Nanobody mutations against a nucleotidyltransferase family protein

The target is a nucleotidyltransferase family protein from a Paracoccaceae bacterium, and the chain shown may be one domain of it.

Target sequence: MNNQGNHNWVTIIIPAAGLSSRMAGKDKLTMPVGNSNLLRLTTEKALSSMASEVIVVTRRNQHARNRIIDGLGIKLVHPDSGINQMSVSIIAGLHAAHHSSEGILILLPDMPLIETADINMLIENFHHEKIIRATNQYKEPGHPVLFPKSLFPAIMATKGDNGPREVIAMNEDLLKLIKLDNEKAMVDVDTPESWDQWISEYNKTGAGEGT

Starting nanobody, with both chains numbered sequentially as shown: QVQLQESGGGLVMTGGSLRLSCAVSGRTSGTYAIAWFRQAPGKEREFVSGMKLLSDSTYSADSVKDRFTISRDKTKNTVYLQMNSLKPEDTAVYYCAASRVFWGRGGLDPDDVDYWGQGTQVTVSS

Here is the predicted structure of the unmutated complex.
């Protein structure tokens, strides 16, 4: 059955094991957003997309995060290493990816302007030999990024917080840029100030119109 | 935990129609894909049709896409398989399944299913 020709199996990895150290003791991923929170919203956008699986990476001791996603139709993964680095989370997610995975899309949970349609635009442009990277309207490179299976070994060898950027830098000839509207590929929420600005805009536009 | 209960199977004549139902329950069941599989005597289970509950997107195997339609009733938490123009080769036990692994054009592998229903027999007589 699953050998009925070429189909694009994209795995989304949501690296959600990081600390919210600049949020004054609060966890930005679990703070209320309407009737939800950033982690749940991000996870549901991924689940609604064309992706064939969604992997969420957290720490075992992040009990509030784990409760939010407990029992959802995702794979919950905890890194073995206690080292708090982006590469550790991405590698843990990649280890858990289905053996049929043809690419991984890294979806950051602190970038709430990215919508399911944006995720689908990257997946629809998947190519076995290309890195698909979102940009703003000025073609400045941002997030999300979709890596083909041919680069999984390179991703597995990364270290630190800039590992995926290093893979892109070493493979610029494989890069295909996909322009997203406005600044959604660039905007994250990582301080109380950026949070307050985002939540103010979220309340004005509502979830459906804020895409 | 996702729980699945099939109903609606039975005996039908060639060219007839039948609607299968899958009652879906469990706190987080709406974040899974729900799919129908079938297993004919002596055959492997095969994907028939599926629906992502969060997006309502659907996919049906090429062998049935012109005759079978998957749908759901959100208020009853029930997923349906409407089977039209039935043929003797459609005779099988039909299973409802829930999966956190979603299909592409090739459908869904039985080994990736997280929860199975008990199955309902469909028999298409000549």
């Amino acid at each position: 059955m699953n050998n009925q020709g070429n189909h694009n199996w994209v795995t989304i990895i949501i690296p959600a094991a990081g600390l919210s150290s600049r949020m004054a003791g609060k966890d930005k991923l679990t703070m209320p957003v309407g009737n939800s929170n950033l982690l749940r919203l991000t996870t549901e956008k991924a689940l609604s997309s064309m992706a064939s699986e969604v992997i969420v990476v957290t720490r075992r001791n992040q009990h509030a995060r784990n409760r939010i996603i407990d029992g959802l139709g995702i794979k919950l993964v905890h890194p073995d290493s206690g080292i708090n680095q982006m590469s550790v989370s991405i590698i843990a997610g990649l280890h858990a990816a289905h053996h049929s995975s043809e690419g991984i899309l890294i979806l950051l949970p602190d970038m709430p302007l990215i919508e399911t349609a944006d995720i689908n635009m990257l997946i629809e442009n998947f190519h076995h030999e290309k890195i698909i990277r979102a940009t703003n309207q000025y073609k400045e490179p941002g997030h999300p990024v979709l890596f083909p299976k041919s680069l999984f070994p390179a991703i597995m060898a990364t270290k630190g917080d800039n590992g995926p950027r290093e893979v892109i830098a070493m493979n610029e000839d494989l890069l295909k840029l996909i322009k997203l509207d406005n600044e959604k590929a660039m905007v994250d929420v990582d301080t109380p100030e950026s949070w307050d600005q985002w939540i103010s805009e979220y309340n004005k536009t509502g979830a459906g119109e804020g895409t | 935990q996702v729980q699945l209960q099939e109903s609606g199977g039975g005996l039908v004549m060639t060219g007839g129609s039948l609607r299968l139902s899958c009652a879906v329950s469990g706190r987080t069941s709406g974040t899974y894909a729900i799919a129908w599989f079938r297993q004919a005597p002596g055959k492997e289970r095969e994907f028939v049709s599926g629906m992502k509950l969060l997006s309502d997107s659907t996919y049906s195997a090429d062998s049935v896409k012109d005759r079978f339609t998957i749908s759901r009733d959100k208020t009853k938490n029930t997923v349906y398989l409407q089977m039209n123009s039935l043929k003797p080769e459609d005779t099988a036990v039909y299973y409802c399944a829930a999966s956190r692994v979603f299909w592409g054009r090739g459908g869904l592998d039985p080994d990736d299913v997280d929860y199975w229903g008990q199955g309902t027999q469909v028999t298409v007589s000549s």

The complexes here are model-built and their binding effects are predicted by scoring those modelled interfaces; nothing was measured.

The starting nanobody is the first incumbent. A variant carries two mutations, T31->N in CDR1 and D112->K in CDR3. Does the pair help or hurt?

Prediction: the variant is much less likely to bind, by the model, and the start remains the incumbent. In the incumbent, T31 touches L47 and L72 of the target and its side chain hydrogen-bonds to the backbone of G73, while D112 hydrogen-bonds to the target's H98. In the variant, neither new residue is placed with confidence. Lysine reverses the charge at 112, which may disturb the bond to H98, but the pair cannot be separated here.

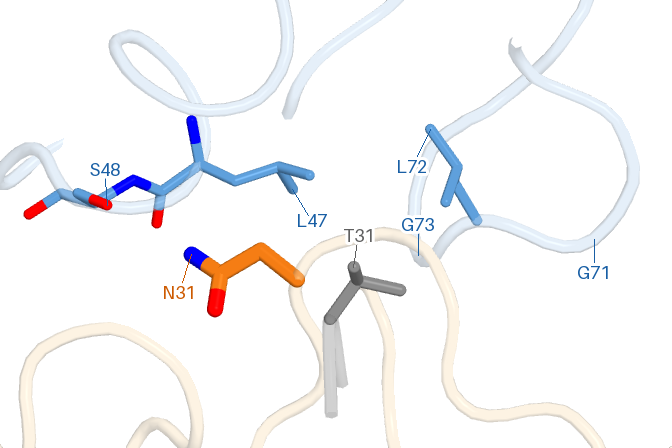
T31->N laid onto the earlier design's pose, with the old side chain gray, the new one orange and target residues L47, S48, G71, L72 and G73 blue. The close-ups each come from a single predicted structure, whose polar contacts are dashed; some don't hold up in repeat predictions, and the text doesn't count them.

Now take the same incumbent and change only position 31, this time T31->A. What becomes of binding?

Prediction: a large loss, so the mutation is not kept. T31's contacts with target residues L47 and L72, and its hydrogen bond to the backbone of G73, give way to an alanine whose position the model cannot settle. Alanine has no hydroxyl group, so its side chain cannot make that hydrogen bond, and this is a likely reason for the drop.

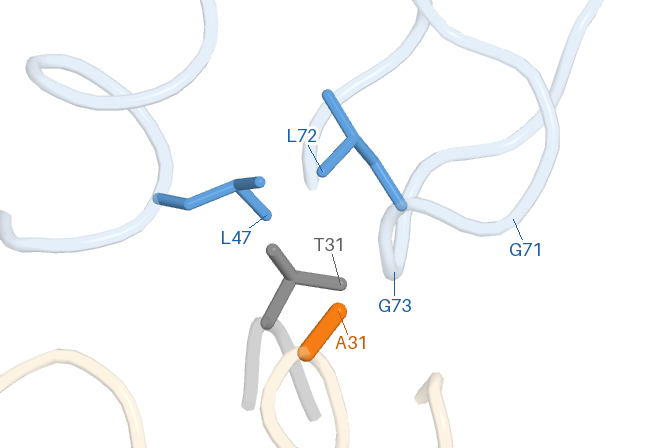
Close-up of T31->A with target residues L47, G71, L72 and G73.

Next, two mutations enter the starting design together: L54->F in CDR2 and R100->K in CDR3. Both are fairly conservative. How does the variant compare?

Prediction: it is predicted to bind far more weakly, and the incumbent stands. F54 keeps L54's contacts with the target's E44 and L47 and adds S48. K100 keeps only G73, where R100 also touched K75 and hydrogen-bonded to the backbone of I74. Binder residue Y32 loses its hydrogen bond to the backbone of G71 and its contact with L72. Lysine offers fewer hydrogen-bonding groups than arginine, which may contribute, though the two mutations are not tested apart.

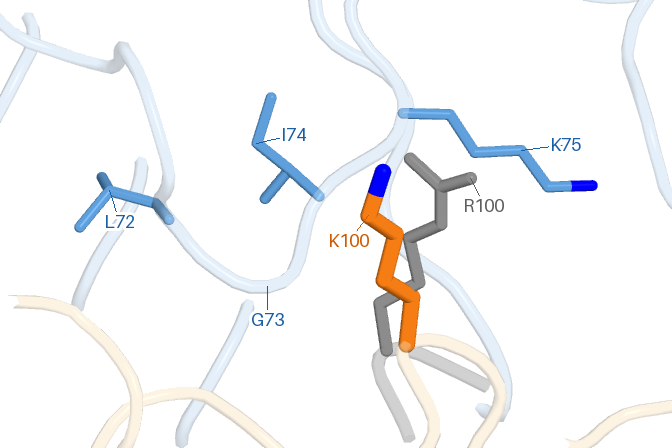
Close-up of R100->K with target residues L72, G73, I74 and K75.

Return to T31->N, now as the only mutation in the starting design. Does asparagine suit this CDR1 position when D112 is left alone?

Prediction: the modelled interface deteriorates badly, and the start is still the incumbent. T31's contacts with the target's L47 and L72 and its bond to the G73 backbone are replaced by an asparagine with no reliable placement. T31->N is therefore enough for a large predicted loss without any change at 112. Asparagine can still hydrogen-bond but is bulkier than threonine, so a lack of room is one possible explanation.

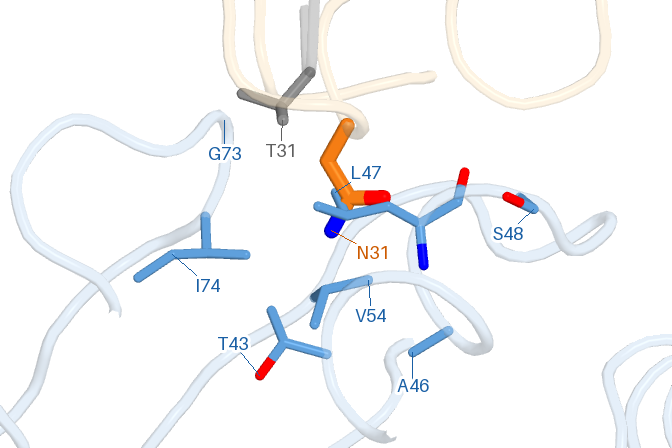
T31->N alone, laid onto the earlier design's pose, with target residues T43, A46, L47, S48, V54, G73 and I74.

In CDR2, S57 is a small polar residue. The variant makes it larger and greasier with S57->I, again in the starting design. Gain or loss?

Prediction: a predicted gain, and S57->I is carried forward into a new incumbent. S57 makes no lasting contact with the target, whereas I57 rests against H7 and M50. The cost is small: binder residue L54 loses its contact with the target's E44. Isoleucine's nonpolar side chain plausibly suits the similarly nonpolar M50.

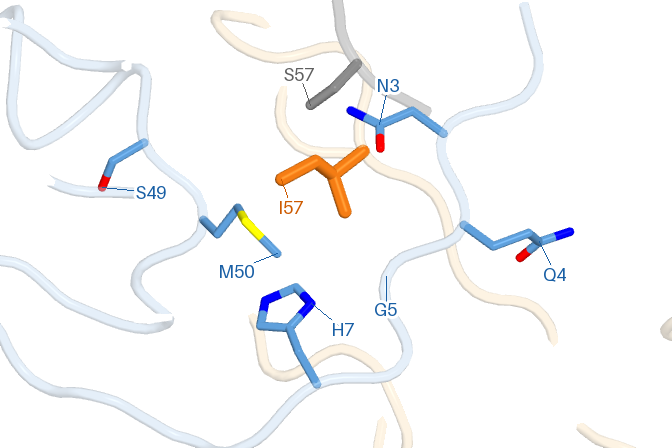
Close-up of S57->I with target residues N3, Q4, G5, H7, S49 and M50.

With I57 in place, the next variant makes K52->L, also in CDR2. Can a nonpolar side chain replace the lysine?

Prediction: the variant is far less likely to bind, by the model, and the incumbent keeps K52. That lysine's side chain hydrogen-bonds to the backbone of target residues S49 and A51. The leucine has no dependable position in the model. Leucine's side chain cannot hydrogen-bond, so the loss of those links is a reasonable inference.

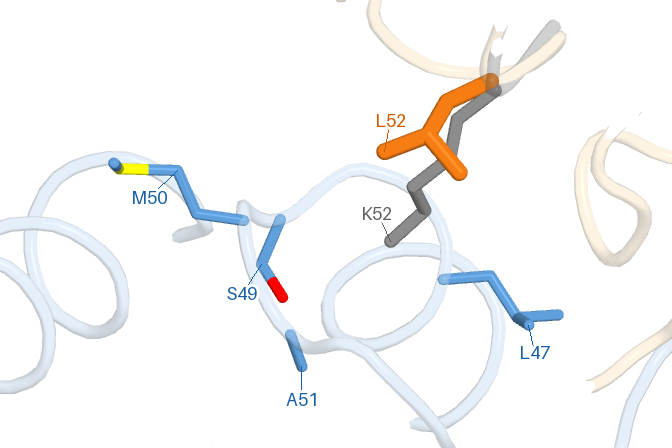
K52->L laid onto the earlier design's pose, with target residues L47, S49, M50 and A51.

Two mutations are made together in the incumbent: I57->K in CDR2 and R105->L in CDR3. One adds a charge and the other removes one. What follows?

Prediction: a large predicted loss, and both are dropped. I57 had touched the target's H7 and M50, and K57 finds no stable partner. R105 had touched N6 and N8 and shared a backbone-to-backbone hydrogen bond with G5; L105 touches N6 and H7 instead. Charged lysine is a poorer match than isoleucine for nonpolar M50, which may be part of the answer, but the two effects remain entangled.

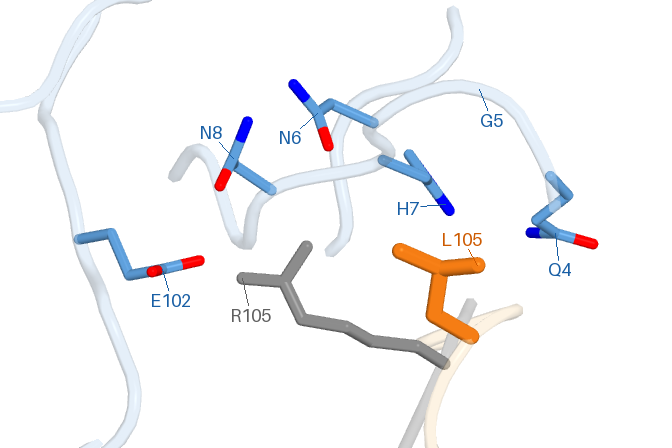
Close-up of R105->L with target residues Q4, G5, N6, H7, N8 and E102.

The incumbent still differs from the start only by S57->I. A variant adds T31->S in CDR1 and V101->F in CDR3. Do they improve it?

Prediction: the modelled interface improves, and both mutations join S57->I in the new incumbent. S31 gives up the contact with the target's L47 but keeps L72 and the hydrogen bond to the G73 backbone. V101 touched only W9, whereas F101 reaches W9, E53, K75 and H98. Elsewhere on the binder, K52 gains a hydrogen bond to the backbone of L47 and S55 gains one to the backbone of S48, while R100 loses contact with I74. Phenylalanine's larger, aromatic surface may favor the residues around W9, though the credit belongs to the pair.

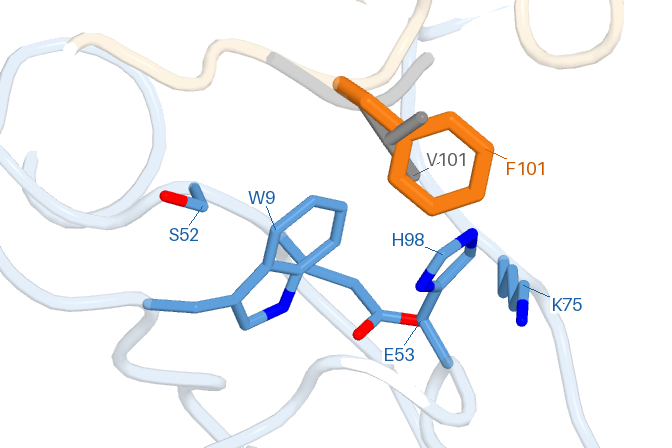
Close-up of V101->F with target residues W9, S52, E53, K75 and H98.

Position 31 changes again, with S31->D, alongside Y59->T in CDR2. How does this double variant fare?

Prediction: it is predicted to bind far more weakly, so S31 and Y59 stay. S31 had touched the target's L72 and hydrogen-bonded to the G73 backbone, and Y59 had touched Q4. The model gives neither replacement a trustworthy position. Aspartate brings a negative charge next to nonpolar L72, a plausible source of trouble, but the share due to Y59->T is unknown.

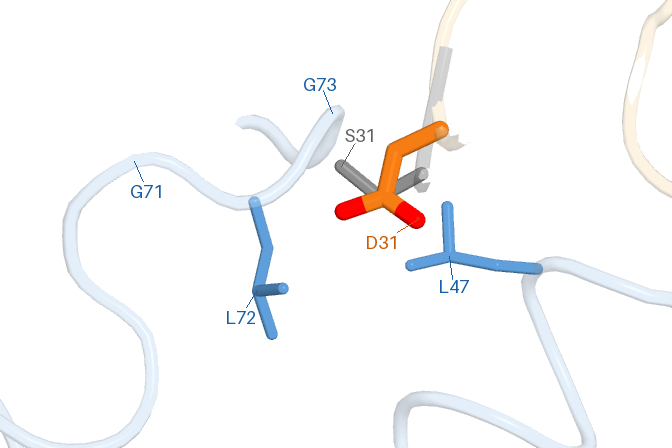
Close-up of S31->D with target residues L47, G71, L72 and G73.

In CDR2, the next variant combines K52->W with T58->Q. Is a large aromatic residue acceptable at 52?

Prediction: the model foresees a large loss, and the incumbent is unchanged. K52 had hydrogen-bonded to the backbone of target residues L47, S49 and A51, while T58 made only slight contact with N2 and Q4. Both new side chains are left without a confident location. Tryptophan lacks lysine's charged amine, a likely handicap where that group was making the bonds, though T58->Q may also matter.

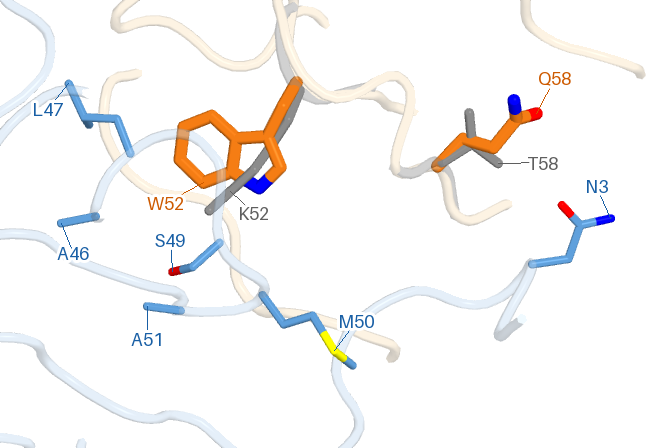
K52->W and T58->Q laid onto the earlier design's pose, with target residues N3, A46, L47, S49, M50 and A51.

Another CDR2 pair follows: L54->N and Y59->H. Both new side chains are polar. What does the model make of them?

Prediction: the variant is predicted to bind more weakly, and neither mutation is kept. L54 had touched the target's L47 and S48, and N54 holds on to S48 only. At 59, contact moves from Q4 to G5. Two gains do not rescue the design: T58 forms a backbone-to-backbone hydrogen bond with N3, and R105 touches N6. Polar asparagine probably suits nonpolar L47 less well than leucine does, but the pair is judged as one.

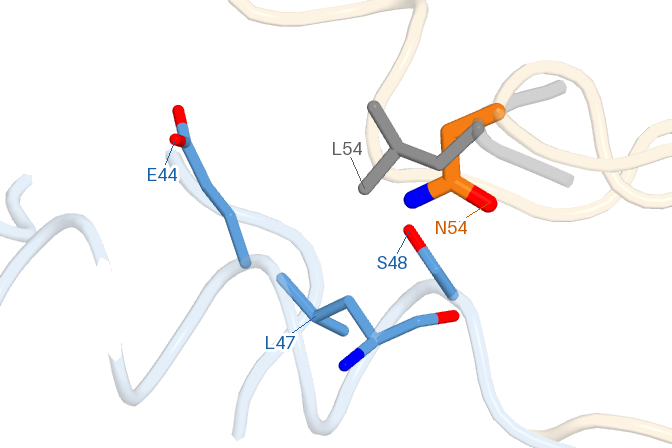
Close-up of L54->N with target residues E44, L47 and S48.

F101 is now the incumbent's CDR3 aromatic residue. Would a still larger one, through F101->W alone, do better or worse?

Prediction: far worse, by the model, so F101 stays. W101 keeps contact with the target's W9, E53 and H98 but loses K75, and binder residue D112 loses its contact with H98. These changes look modest beside the size of the predicted loss and do not fully explain it. Tryptophan's extra bulk may simply fit poorly.

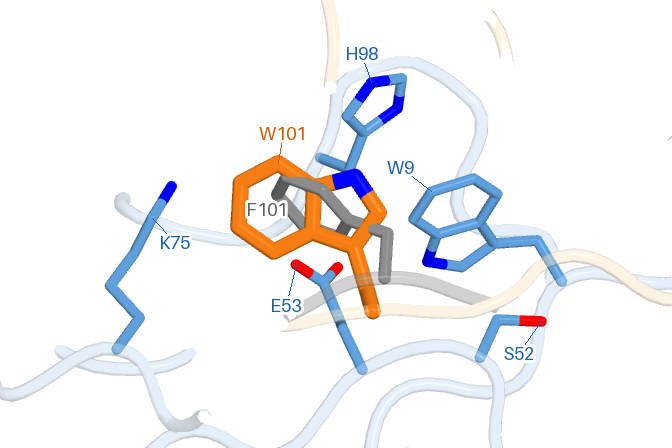
Close-up of F101->W with target residues W9, S52, E53, K75 and H98.

Two places along CDR3, W103->G removes a large aromatic side chain altogether. Is that a sacrifice or a benefit?

Prediction: a predicted gain, and W103->G is carried forward, joining S57->I, T31->S and V101->F. W103 had touched the target's N8 and W9. G103 loses both contacts, but its backbone hydrogen-bonds to H7 and S52. Nearby on the binder, Y59 gains contact with H7, and F102 gains contact with H7 and S52 while losing a backbone hydrogen bond to S52. Removing the bulk may let the loop's backbone come closer to the target.

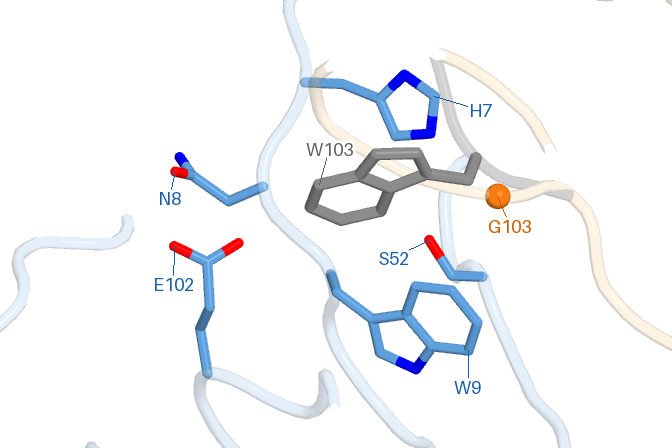
Close-up of W103->G with target residues H7, N8, W9, S52 and E102.

If glycine can be tried in CDR3, it can be tried in CDR2. The next variant makes L54->G. What is the effect?

Prediction: the modelled interface deteriorates, and L54 remains. It had touched the target's L47 and S48; G54 offers only a backbone hydrogen bond to S48. Other binder residues lose ground too: Y32 its hydrogen bond to the G71 backbone, Y59 its contact with Q4, and F102 its contact with S52. Glycine has no side chain to cover L47, which probably accounts for some of the loss.

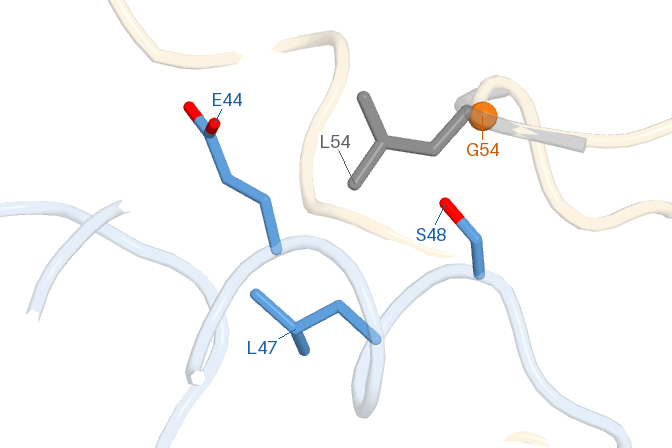
Close-up of L54->G with target residues E44, L47 and S48.

The next variant pairs T58->N in CDR2 with R100->Y in CDR3. Can these two positions take the change together?

Prediction: a large predicted loss, and the incumbent holds. T58's side chain had hydrogen-bonded to the target's N2 and its backbone to the backbone of N3, while R100 had touched G73. Neither N58 nor Y100 settles into a reliable position. Tyrosine lacks arginine's positive charge, which may count against it, but this pair cannot show which mutation does the damage.

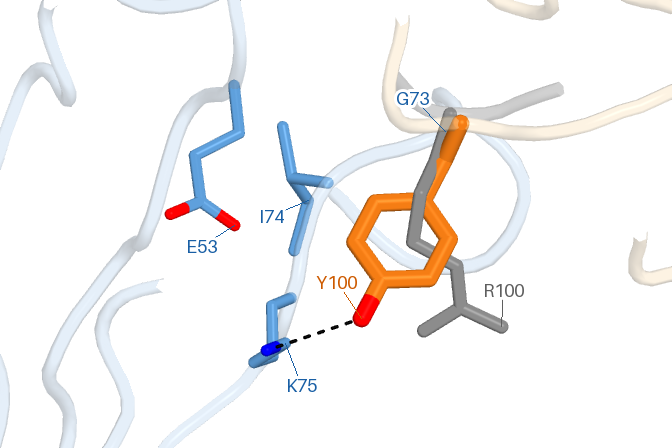
Close-up of R100->Y with target residues E53, G73, I74 and K75.

Change R100 alone, then, with R100->F. Does an aromatic side chain work here when T58 is untouched?

Prediction: the variant is much less likely to bind, by the model, and R100 is retained. In the incumbent, R100 is seen touching only the target's G73, and F100 has no confident placement at all. Losing one contact does not explain so large an effect. Phenylalanine has neither charge nor hydrogen-bonding groups in its side chain, so the loss of arginine's polar character is a tentative reason.

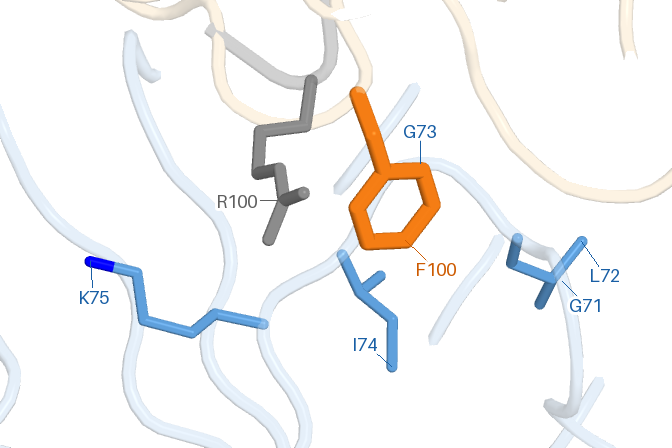
R100->F laid onto the earlier design's pose, with target residues G71, L72, G73, I74 and K75.

I57 came in with an earlier mutation. What happens if its side chain is removed by I57->G?

Prediction: the variant is predicted to bind more weakly, so I57 stays. It had touched the target's M1 and M50, and G57 has no lasting contact. F102 gains a backbone hydrogen bond to S52 but loses its side-chain contact there, S55 loses its hydrogen bond to the backbone of S48, and Y59 loses H7. The missing nonpolar side chain beside two methionines is a likely cause.

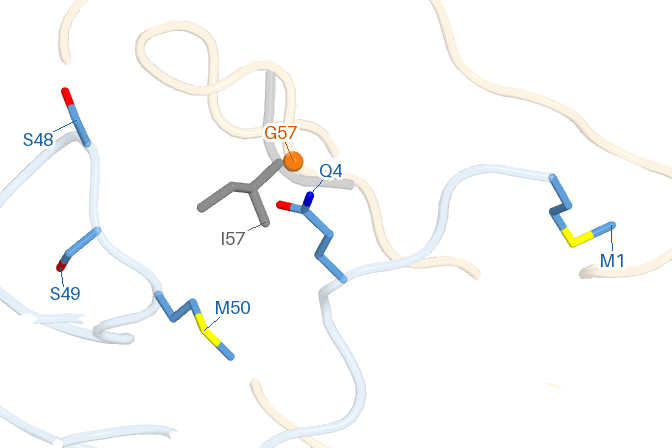
Close-up of I57->G with target residues M1, Q4, S48, S49 and M50.

Finally for CDR2, Y59->H is tested as the only mutation. Does histidine serve as well as tyrosine?

Prediction: about the same, so the incumbent is left as it is. Y59 touches the target's Q4, G5 and H7, and H59 touches H7 alone. The narrower contact carries no clear predicted cost. Histidine is also a ring, though a smaller one, and that may be enough here.

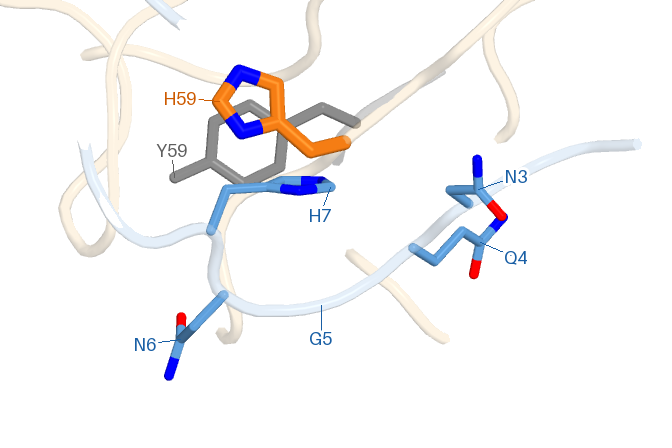
Close-up of Y59->H with target residues N3, Q4, G5, N6 and H7.

The overall best is therefore the starting nanobody with T31->S, S57->I, V101->F and W103->G, and it is predicted to bind far more tightly than the start.

Final sequence: QVQLQESGGGLVMTGGSLRLSCAVSGRTSGSYAIAWFRQAPGKEREFVSGMKLLSDITYSADSVKDRFTISRDKTKNTVYLQMNSLKPEDTAVYYCAASRFFGGRGGLDPDDVDYWGQGTQVTVSS

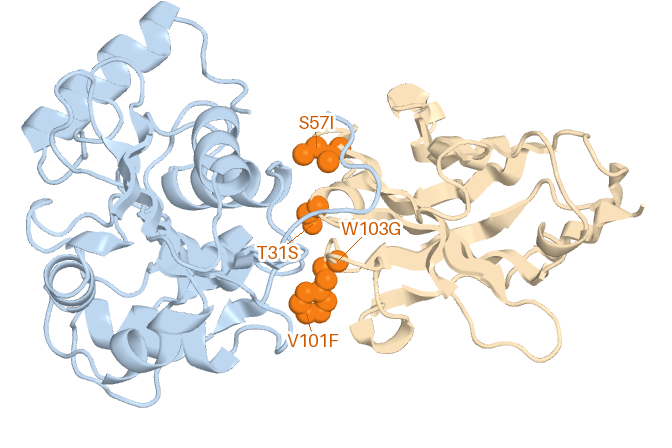
The whole final complex, with the target pale blue, the binder pale orange and the side chains that differ from the start as orange spheres.

What does this target want from a binder? The predictions favor a small side chain with a hydroxyl at 31, able to bond to the target's G73 backbone beside L72. Alanine and asparagine each fail there alone, and aspartate fails in a pair. Serine replaced threonine only together with V101->F, so its own benefit is unproven.

At 52, they favor lysine, whose side chain bonds to the backbone of L47, S49 and A51. Leucine alone brings a large predicted loss, and tryptophan does so in a pair. At 54, leucine suits L47 and S48: glycine is worse alone, while asparagine and phenylalanine were tried only in losing pairs. At 57, a nonpolar side chain near M1 and M50 is favored. Isoleucine beats serine and glycine, and lysine appears only in a losing pair.

In CDR3, arginine is the safe choice at 100. Phenylalanine fails alone, and lysine and tyrosine fail in pairs, though the contacts explain little of this. Phenylalanine at 101 meets W9, E53, K75 and H98; tryptophan is predicted to be far worse, and the gain over valine is shared with T31->S. At 103, glycine is favored over tryptophan, the only alternative tried.

Position 59 tolerates histidine in place of tyrosine. T58, R105 and D112 also touch the target in the final model, but they changed only alongside other residues, so keeping them is prudent rather than demonstrated. Above all, the predictions advise against removing the polar side chains that bond to the target's backbone, and against assuming that a bigger side chain is a better one.